Q: The target is a bacterial Post-SET domain-containing protein.

Target sequence: MIYPYELETGKGYPGEKDFTVNHCEIQGDGIYTKRPFKKGEMVARMTGIAVPYILQHTLQITPNLHLYDPHFSGLLLHSCDPLVCLDMNKLEIWALQDIAEGEALTMDYASTEDILFKQFPCACGSVNCRKWITGRKEPINEMGRKYLADLERKCG

Starting minibinder sequence: GRKEKYEKLKKEGIEIFRSSKDFKEFKKKLKKLAKKYRKFLREEQKKGKFEEAFKVFEELHEIFLEESGDEDKAKEYSSEFVDTMLQ

Predicted complex (target, then binder):
């Protein structure tokens, strides 16, 4: 069971039929598919608790309203070339490309978050990987500046 | 009642914050507290009555910040409190 409580059936909320929570040593807990999804398919509806501030496992609806979901939506992993996008007005998750069975669902955290709970290094492997991940309206913090400087010296 | 339970939860949250020397000890005490409140909070979740719980969580964040003077510590401890209590 994805949620420790019952959700309304037939509305598209995620269940154990289609998803599982697995641990990724690099990124922590993530949501993995148990069946394929086609590009343009709705992957799941989102649910959770509306809170006025950023916590671990929140997703921004507006700058002052965040969806807290530590069971599914808040466990989506980051990729700079993501598999899904989130419509935070309709609370829906949509496939940006074909998704195979057994894949980790990934989103671009900067597509929804103005400010992250915690900035972090990224090794998603995409061609356009940003290497250091921030929200879309915040500067790179001191840790990020050091991390990128260290990378430049090693590659230079 | 419900209100009395939430006040007690808040007091116990403050107590484990004050009595813990580091984050590891805080998490250990928090797991024990979560077991105590698990049934109550799941009943509240089932009823969709989250507002009172999150008022308590927000108040704890403010208290952790006031007492530590450390925004990063208050953020880390209060977020862990929420995650652990609502699992």
């Amino acid at each position: 069971m994805i949620y420790p409580y019952e959700l309304e059936t037939g509305k598209g909320y995620p269940g154990e039929k289609d998803f599982t929570v697995n641990h990724c040593e690099i990124q922590g807990d993530g949501i993995y598919t148990k069946r394929p999804f086609k590009k343009g398919e709705m992957v799941a509806r989102m649910t959770g608790i509306a809170v006025p501030y950023i916590l671990q496992h929140t997703l921004q609806i507006t700058p002052n309203l965040h969806l807290y979901d530590p069971h599914f939506s808040g466990l989506l992993l980051h990729s700079c070339d993501p598999l899904v996008c989130l419509d935070m007005n309709k609370l829906e998750i949509w496939a940006l490309q074909d998704i195979a069975e057994g894949e980790a669902l990934t989103m671009d955290y900067a597509s929804t978050e103005d400010i992250l709970f915690k900035q972090f290094p990224c090794a998603c492997g995409s061609v356009n990987c940003r290497k250091w991940i921030t929200g879309r309206k915040e500067p790179i913090n001191e840790m990020g500046r050091k991390y990128l400087a260290d990378l430049e010296r090693k590659c230079g | 009642g419900r209100k009395e339970k939430y006040e007690k939860l808040k007091k116990e949250g403050i107590e484990i914050f004050r009595s813990s020397k580091d984050f590891k000890e805080f998490k250990k005490k928090l797991k024990k507290l979560a077991k105590k409140y698990r049934k109550f909070l799941r009943e509240e979740q089932k009823k969709g009555k989250f507002e009172e719980a999150f008022k308590v969580f927000e108040e704890l964040h403010e208290i952790f910040l006031e007492e530590s003077g450390d925004e990063d510590k208050a953020k880390e401890y209060s977020s862990e409190f929420v995650d652990t209590m609502l699992q």

A: Every structure and every change in binding discussed here is a prediction, not a measurement.

Q: Is it correct to say that the binder's R42E variant outperforms the starting design in binding the target?

A: No, it is predicted to underperform, so the starting design remains the running best. R42, in the binder's second helix, only grazes target P4. The mutation reverses its charge, but the variant cannot be placed reliably on the target, so contacts don't explain the loss.

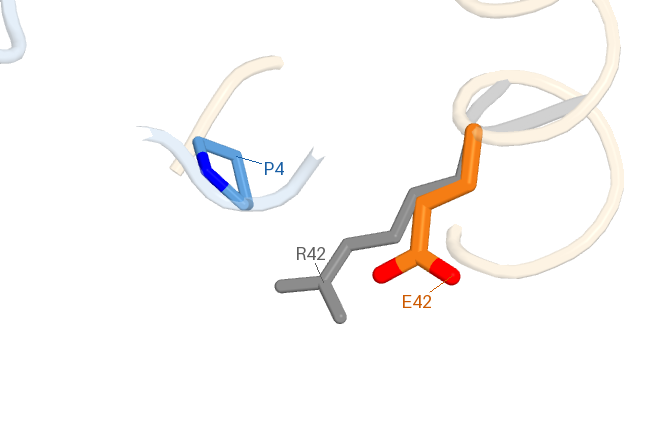
R42E laid onto the earlier design's pose near target P4, with the old side chain gray, the new one orange and the target's residues blue. Dashes in these pictures mark polar contacts in a single prediction; the description keeps to bonds found in a majority of the models.

Q: Tell me whether Q87R affects how the binder binds the target.

A: It seems to: predicted binding improves greatly, and this becomes the running best. Q87, at the binder's C-terminal end, just brushes target P4 and H71. Arginine forms a salt bridge with target D29, hydrogen-bonds to the backbone of P70 and rests against P70 and L75. Its length and positive charge probably turn a loose end into an anchor. Binder E58 also gains a hydrogen bond to target Y53.

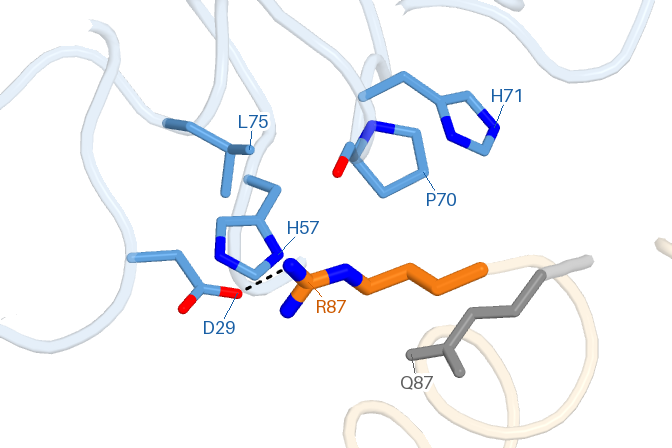
Q87R with target D29, H57, P70, H71 and L75.

Q: Does the V82M variant bind the target more tightly than the running best?

A: No, modelled binding is weaker, and valine stays. In the binder's fourth helix, either side chain lies against target L55 and Y68. Methionine is longer and more flexible yet finds no new partner; the contacts alone don't show why it does worse.

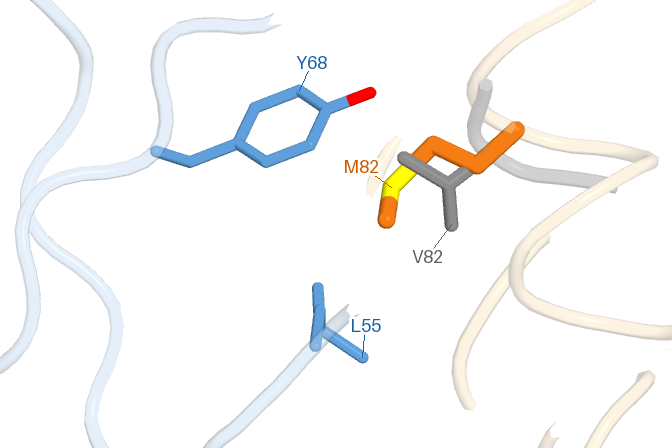
V82M beside target L55 and Y68.

Q: Is it fair to say that D83E outperforms the running best?

A: No, it is predicted to fall far behind. Binder D83, in the fourth helix, hydrogen-bonds to target H57 and Y68, whereas the glutamate variant has no dependable pose. The charge is the same, which suggests that one extra methylene is enough to upset the geometry of those bonds.

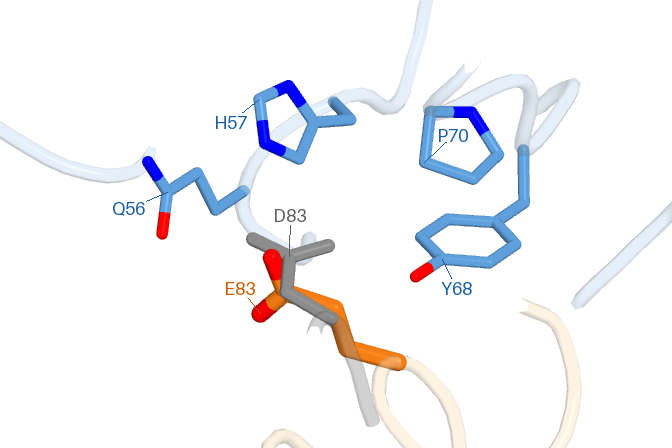
D83E with target Q56, H57, Y68 and P70.

Q: Tell me whether L86F affects binding.

A: It appears to: computed binding weakens sharply. L86, near the end of the binder's fourth helix, sits against target Y68. Phenylalanine keeps that contact and also reaches target I49, so no lost contact explains the result. The rigid, bulkier ring may fit this space poorly.

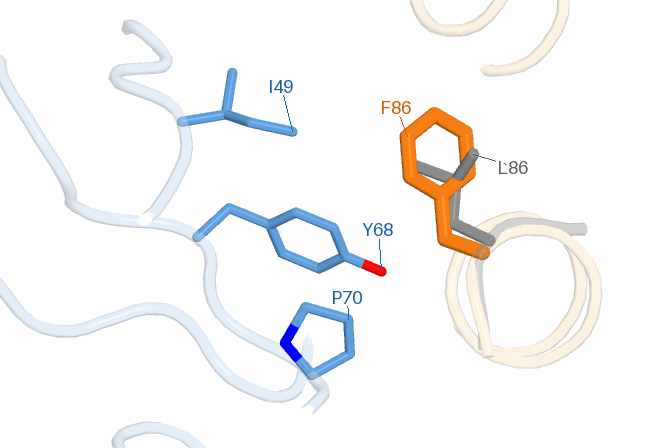
L86F among target I49, Y68 and P70.

Q: Does S79V bind more tightly than the running best?

A: No, binding is expected to be much weaker. Binder S79, in the fourth helix, hydrogen-bonds to the backbone of target Q56 and touches target F117. The variant's placement is uncertain, but valine lacks the hydroxyl for that bond, and its branched shape may crowd the site.

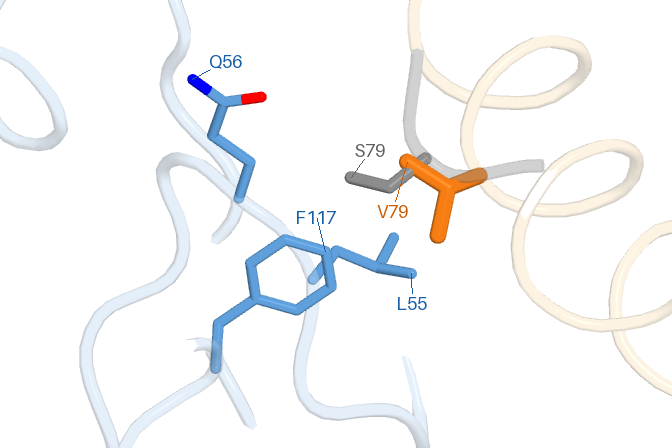
S79V near target L55, Q56 and F117.

Q: Is it correct that F50H outperforms the running best?

A: Correct, it is predicted to bind better, and F50H is carried forward with Q87R. Both rings, in the binder's third helix, lean on target I49. The differences lie elsewhere: binder F54 gains target L55, binder F57 gains target Y53 and L55, and binder V82 loses target L55 and Y68. The smaller, more polar ring may let the third helix settle differently.

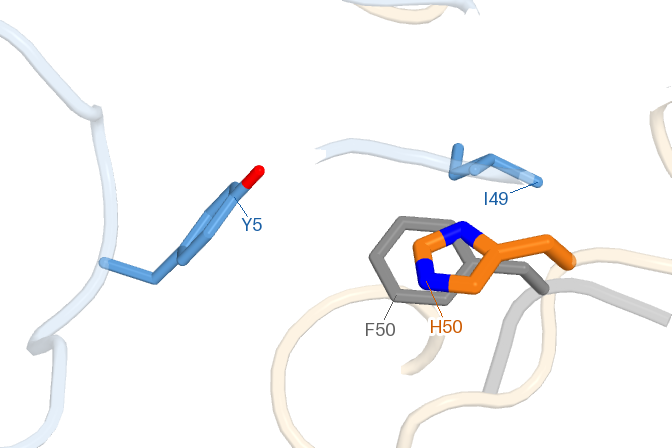
F50H beside target Y5 and I49.

Q: Does F54R have any effect on binding?

A: It seems to: predicted binding drops steeply. F54, in the binder's third helix, nestles among target I49, V51, L55 and Y68, and arginine keeps only V51. Binder F57 loses its packing and E58 its hydrogen bond, although V82 regains its contacts. A charged group probably suits this hydrophobic patch poorly.

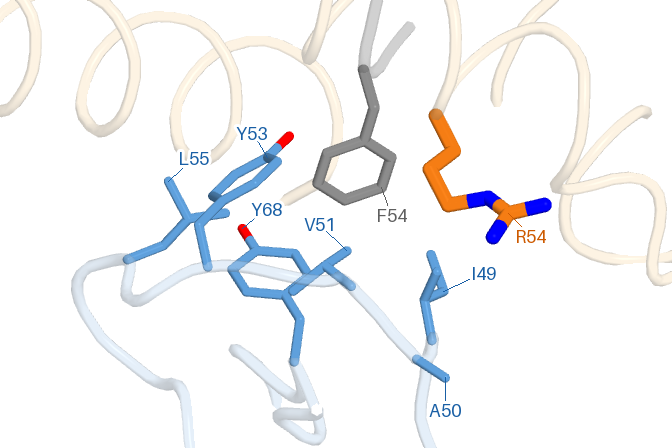
F54R with target I49, V51, Y53, L55 and Y68.

Q: Does the D83Q variant hold the target more tightly than the running best?

A: No, modelled binding is far weaker. No trustworthy pose shows what becomes of the hydrogen bonds to target H57 and Y68. Glutamine is neutral and glutamate charged, but both are longer than aspartate, so the short reach of binder D83 likely matters.

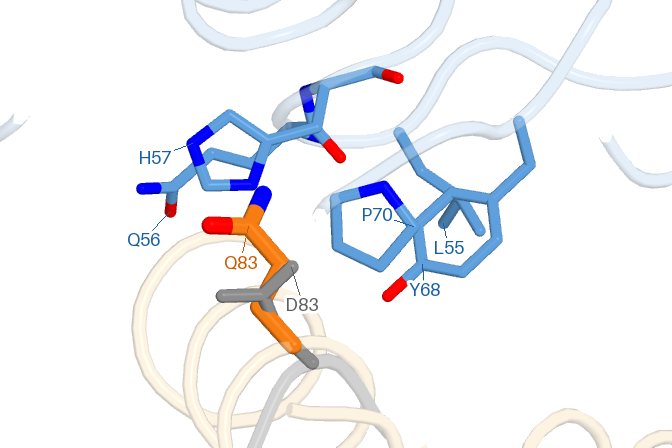
D83Q laid onto the earlier design's pose, near target Q56, H57 and Y68.

Q: Would you say that F54L outperforms the running best?

A: No, it is predicted to underperform by a wide margin. Of target I49, V51, L55 and Y68, leucine retains only V51. Being hydrophobic is apparently not enough here; the broad, flat ring seems needed to span the patch.

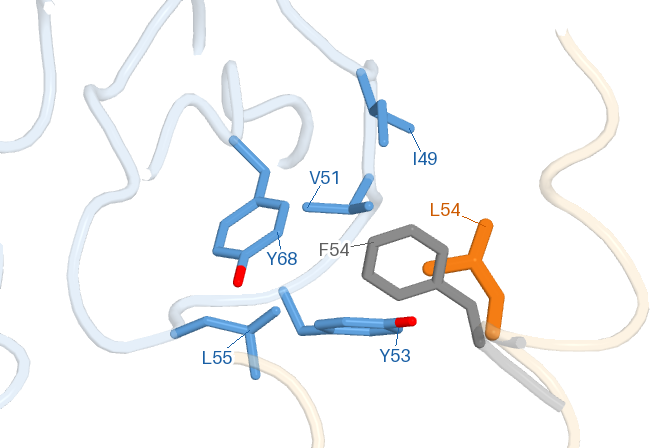
F54L with target I49, V51, Y53, L55 and Y68.

Q: Tell me whether F54Y changes how the binder binds.

A: It seems to: computed binding is much weaker. Tyrosine also keeps only target V51, and binder E58 loses its hold on target Y53, while binder K46 picks up target Y5. The only addition is a hydroxyl, which may lack room or a polar partner and so displace the ring.

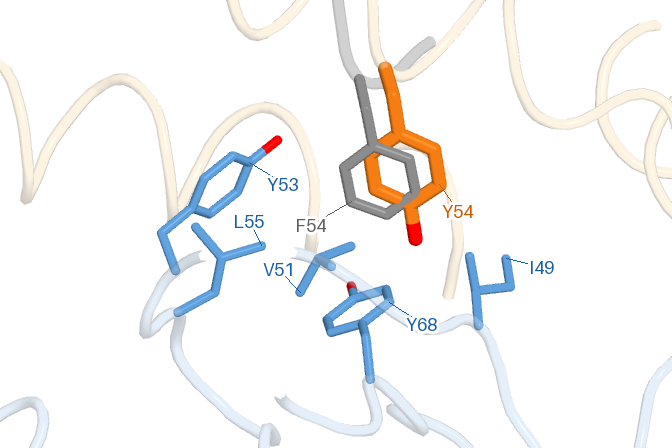
F54Y with target I49, V51, Y53, L55 and Y68.

Q: Does E80D bind more tightly than the running best?

A: No, predicted binding is essentially unchanged, and the mutation is not kept. E80, in the binder's fourth helix, makes only glancing contact with target Q56, and the shorter aspartate has no lasting partner. There seems to be little to lose.

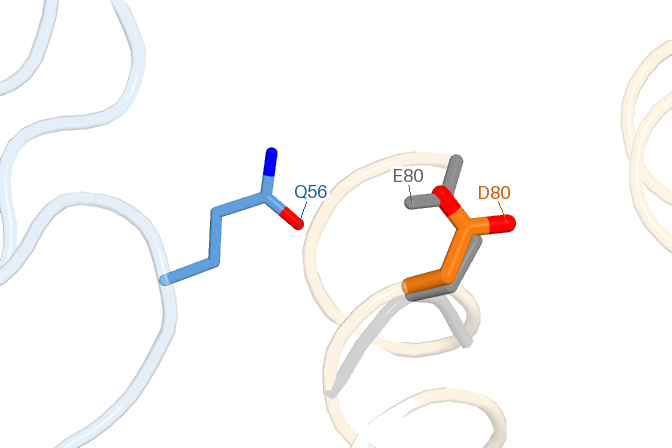
E80D near target Q56.

Q: Is it correct to say that R87L outperforms the running best?

A: No, it is expected to bind far less well. Leucine at the binder's tip touches target P70 but cannot make arginine's salt bridge with target D29, and binder Q45 loses contact with target Y5. Since neutral glutamine also trails arginine, the charge pair is probably what counts.

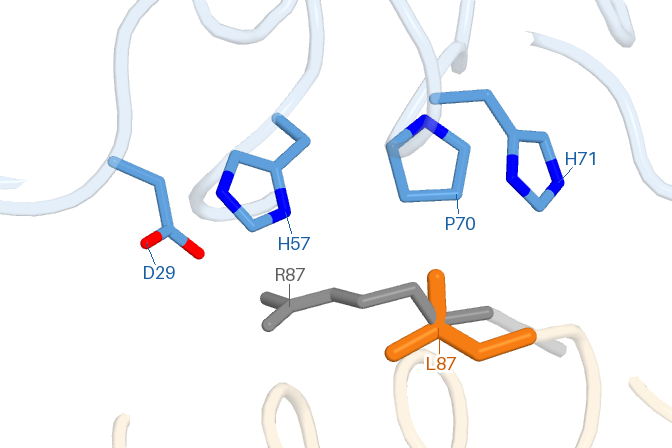
R87L with target D29, H57, P70 and H71.

Q: Tell me whether R42F affects binding to the target.

A: It appears to: modelled binding weakens. Phenylalanine rests on target P4, as arginine does in the running best, but binder F54 loses target L55, and binder F57 loses target Y53 and L55. Binder V82 regains target Y68. With glutamate also worse, positive charge may help here, though no salt bridge supports that idea.

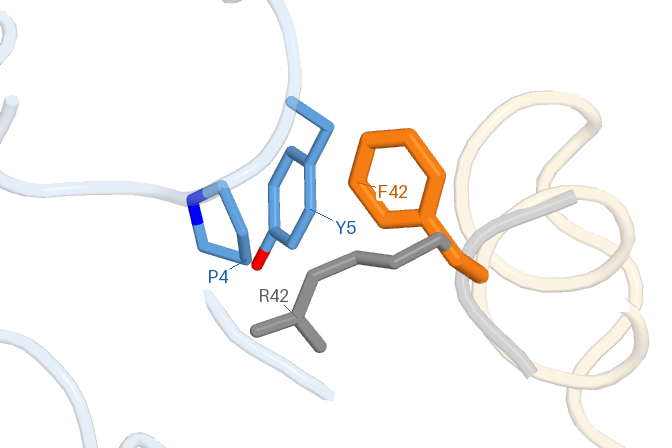
R42F beside target P4 and Y5.

Q: Does the A53F variant bind more tightly than the running best?

A: Yes, it is predicted to bind more tightly, and A53F joins Q87R and F50H. Neither residue at this third-helix position touches the target consistently. Binder V82 regains target L55 and Y68, and binder R87 adds packing against target D29, while binder F54 loses target L55 and Y68 and binder Q45 loses target Y5. The benefit is presumably indirect, perhaps through packing within the binder.

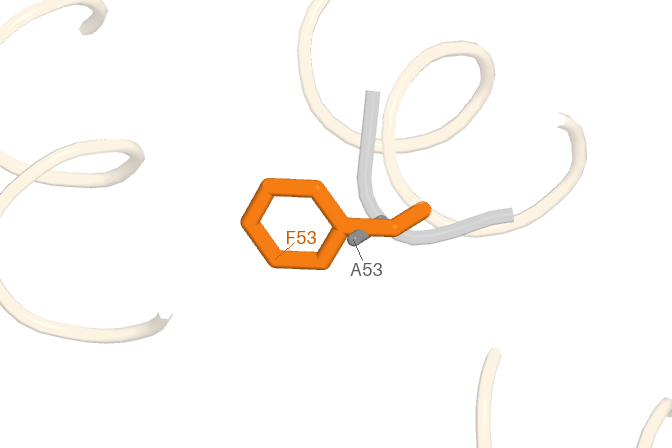
A53F, with no target residue close enough to be drawn.

Q: Is it accurate to say that E76I outperforms the running best?

A: No, computed performance is on par, so glutamate stays. E76, in the binder's fourth helix, skims target F117 and K118, and isoleucine skims only F117. Binder R87 loses some packing against target D29 and L75 without evident cost. Position 76 looks peripheral.

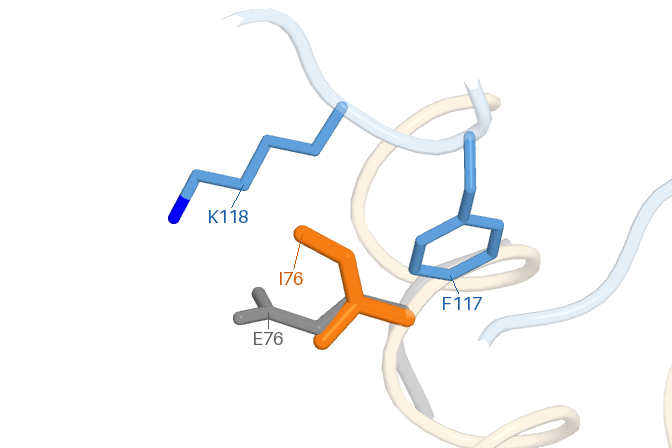
E76I near target F117 and K118.

Q: Does F54I make a difference to binding?

A: It seems to: predicted binding weakens. Binder F54 now lies against target I49, V51 and Y53, whereas isoleucine scarcely reaches V51 and Y53. Binder R87 loses packing against target D29 and L75, though binder Q45 regains target Y5. Like the other replacements here, isoleucine apparently cannot reproduce the phenyl ring's fit.

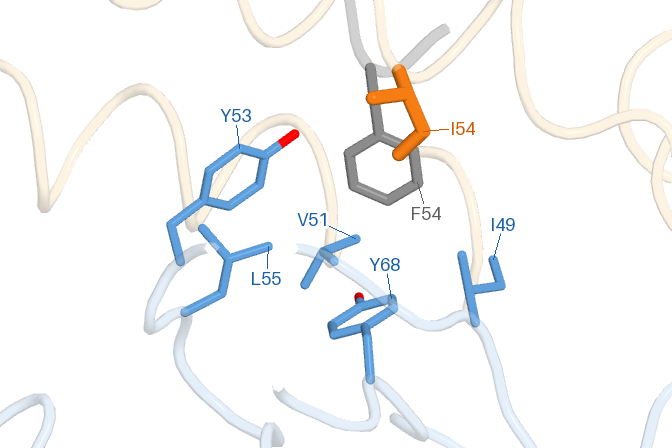
F54I with target I49, V51, Y53, L55 and Y68.

Q: Does F57I bind the target more tightly than the running best?

A: No, binding is expected to be weaker. F57, in the binder's third helix, covers target Y53 and L55, while isoleucine makes no persistent contact, probably because it is too short. Binder R87 also loses its packing against target D29.

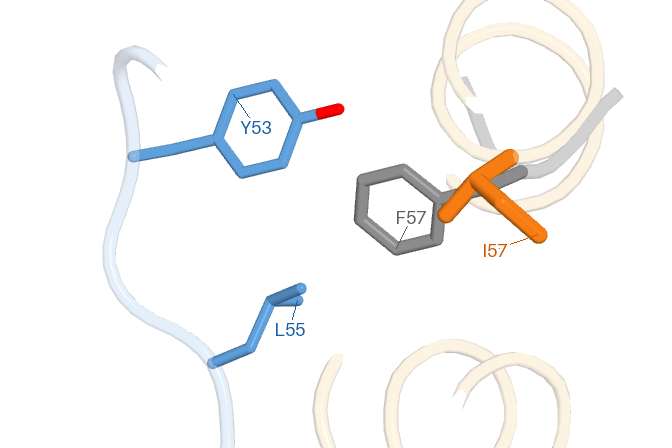
F57I beside target Y53 and L55.

Q: Which design is best overall?

A: Q87R+F50H+A53F, which is predicted to bind far better than the starting design and has a confidently modelled interface.

Final sequence: GRKEKYEKLKKEGIEIFRSSKDFKEFKKKLKKLAKKYRKFLREEQKKGKHEEFFKVFEELHEIFLEESGDEDKAKEYSSEFVDTMLR

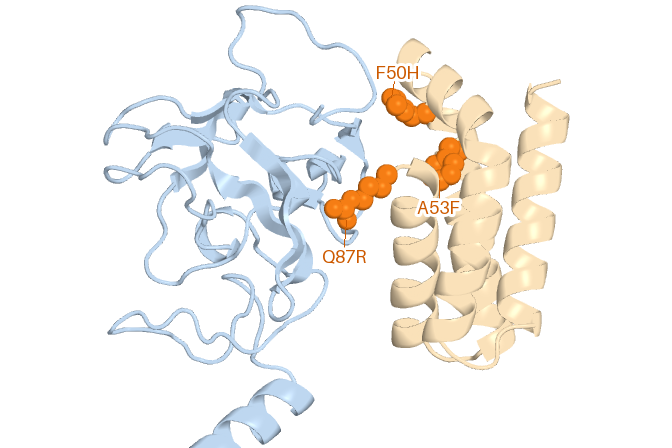
The whole final complex, with the target pale blue, the binder pale orange and the side chains that differ from the start as orange spheres.

Q: What does this target want from a binder?

A: The predictions favor closely fitted hydrophobic side chains over the target's I49, V51, Y53, L55 and Y68. On the binder, that means phenylalanine at 54 and 57, valine at 82 and leucine at 86. Histidine at 50 and phenylalanine at 53 also help, apparently indirectly.

They also favor precise polar contacts: arginine at binder position 87 for target D29 and the P70 backbone, aspartate at 83 for target Q56, H57 and Y68, and serine at 79 for the target's Q56 backbone. Binder E58 hydrogen-bonds to target Y53, and binder K75 to the backbone of target F117, though no variant tests either. Arginine is preferred at binder position 42, while 76 and 80 each tolerate the one mutation tried.

The changes to avoid in the binder, according to the predictions, are lengthening D83, trading S79 or R87 for a hydrophobic residue, enlarging V82 or L86, shortening F57, and replacing F54, even with something as similar as tyrosine.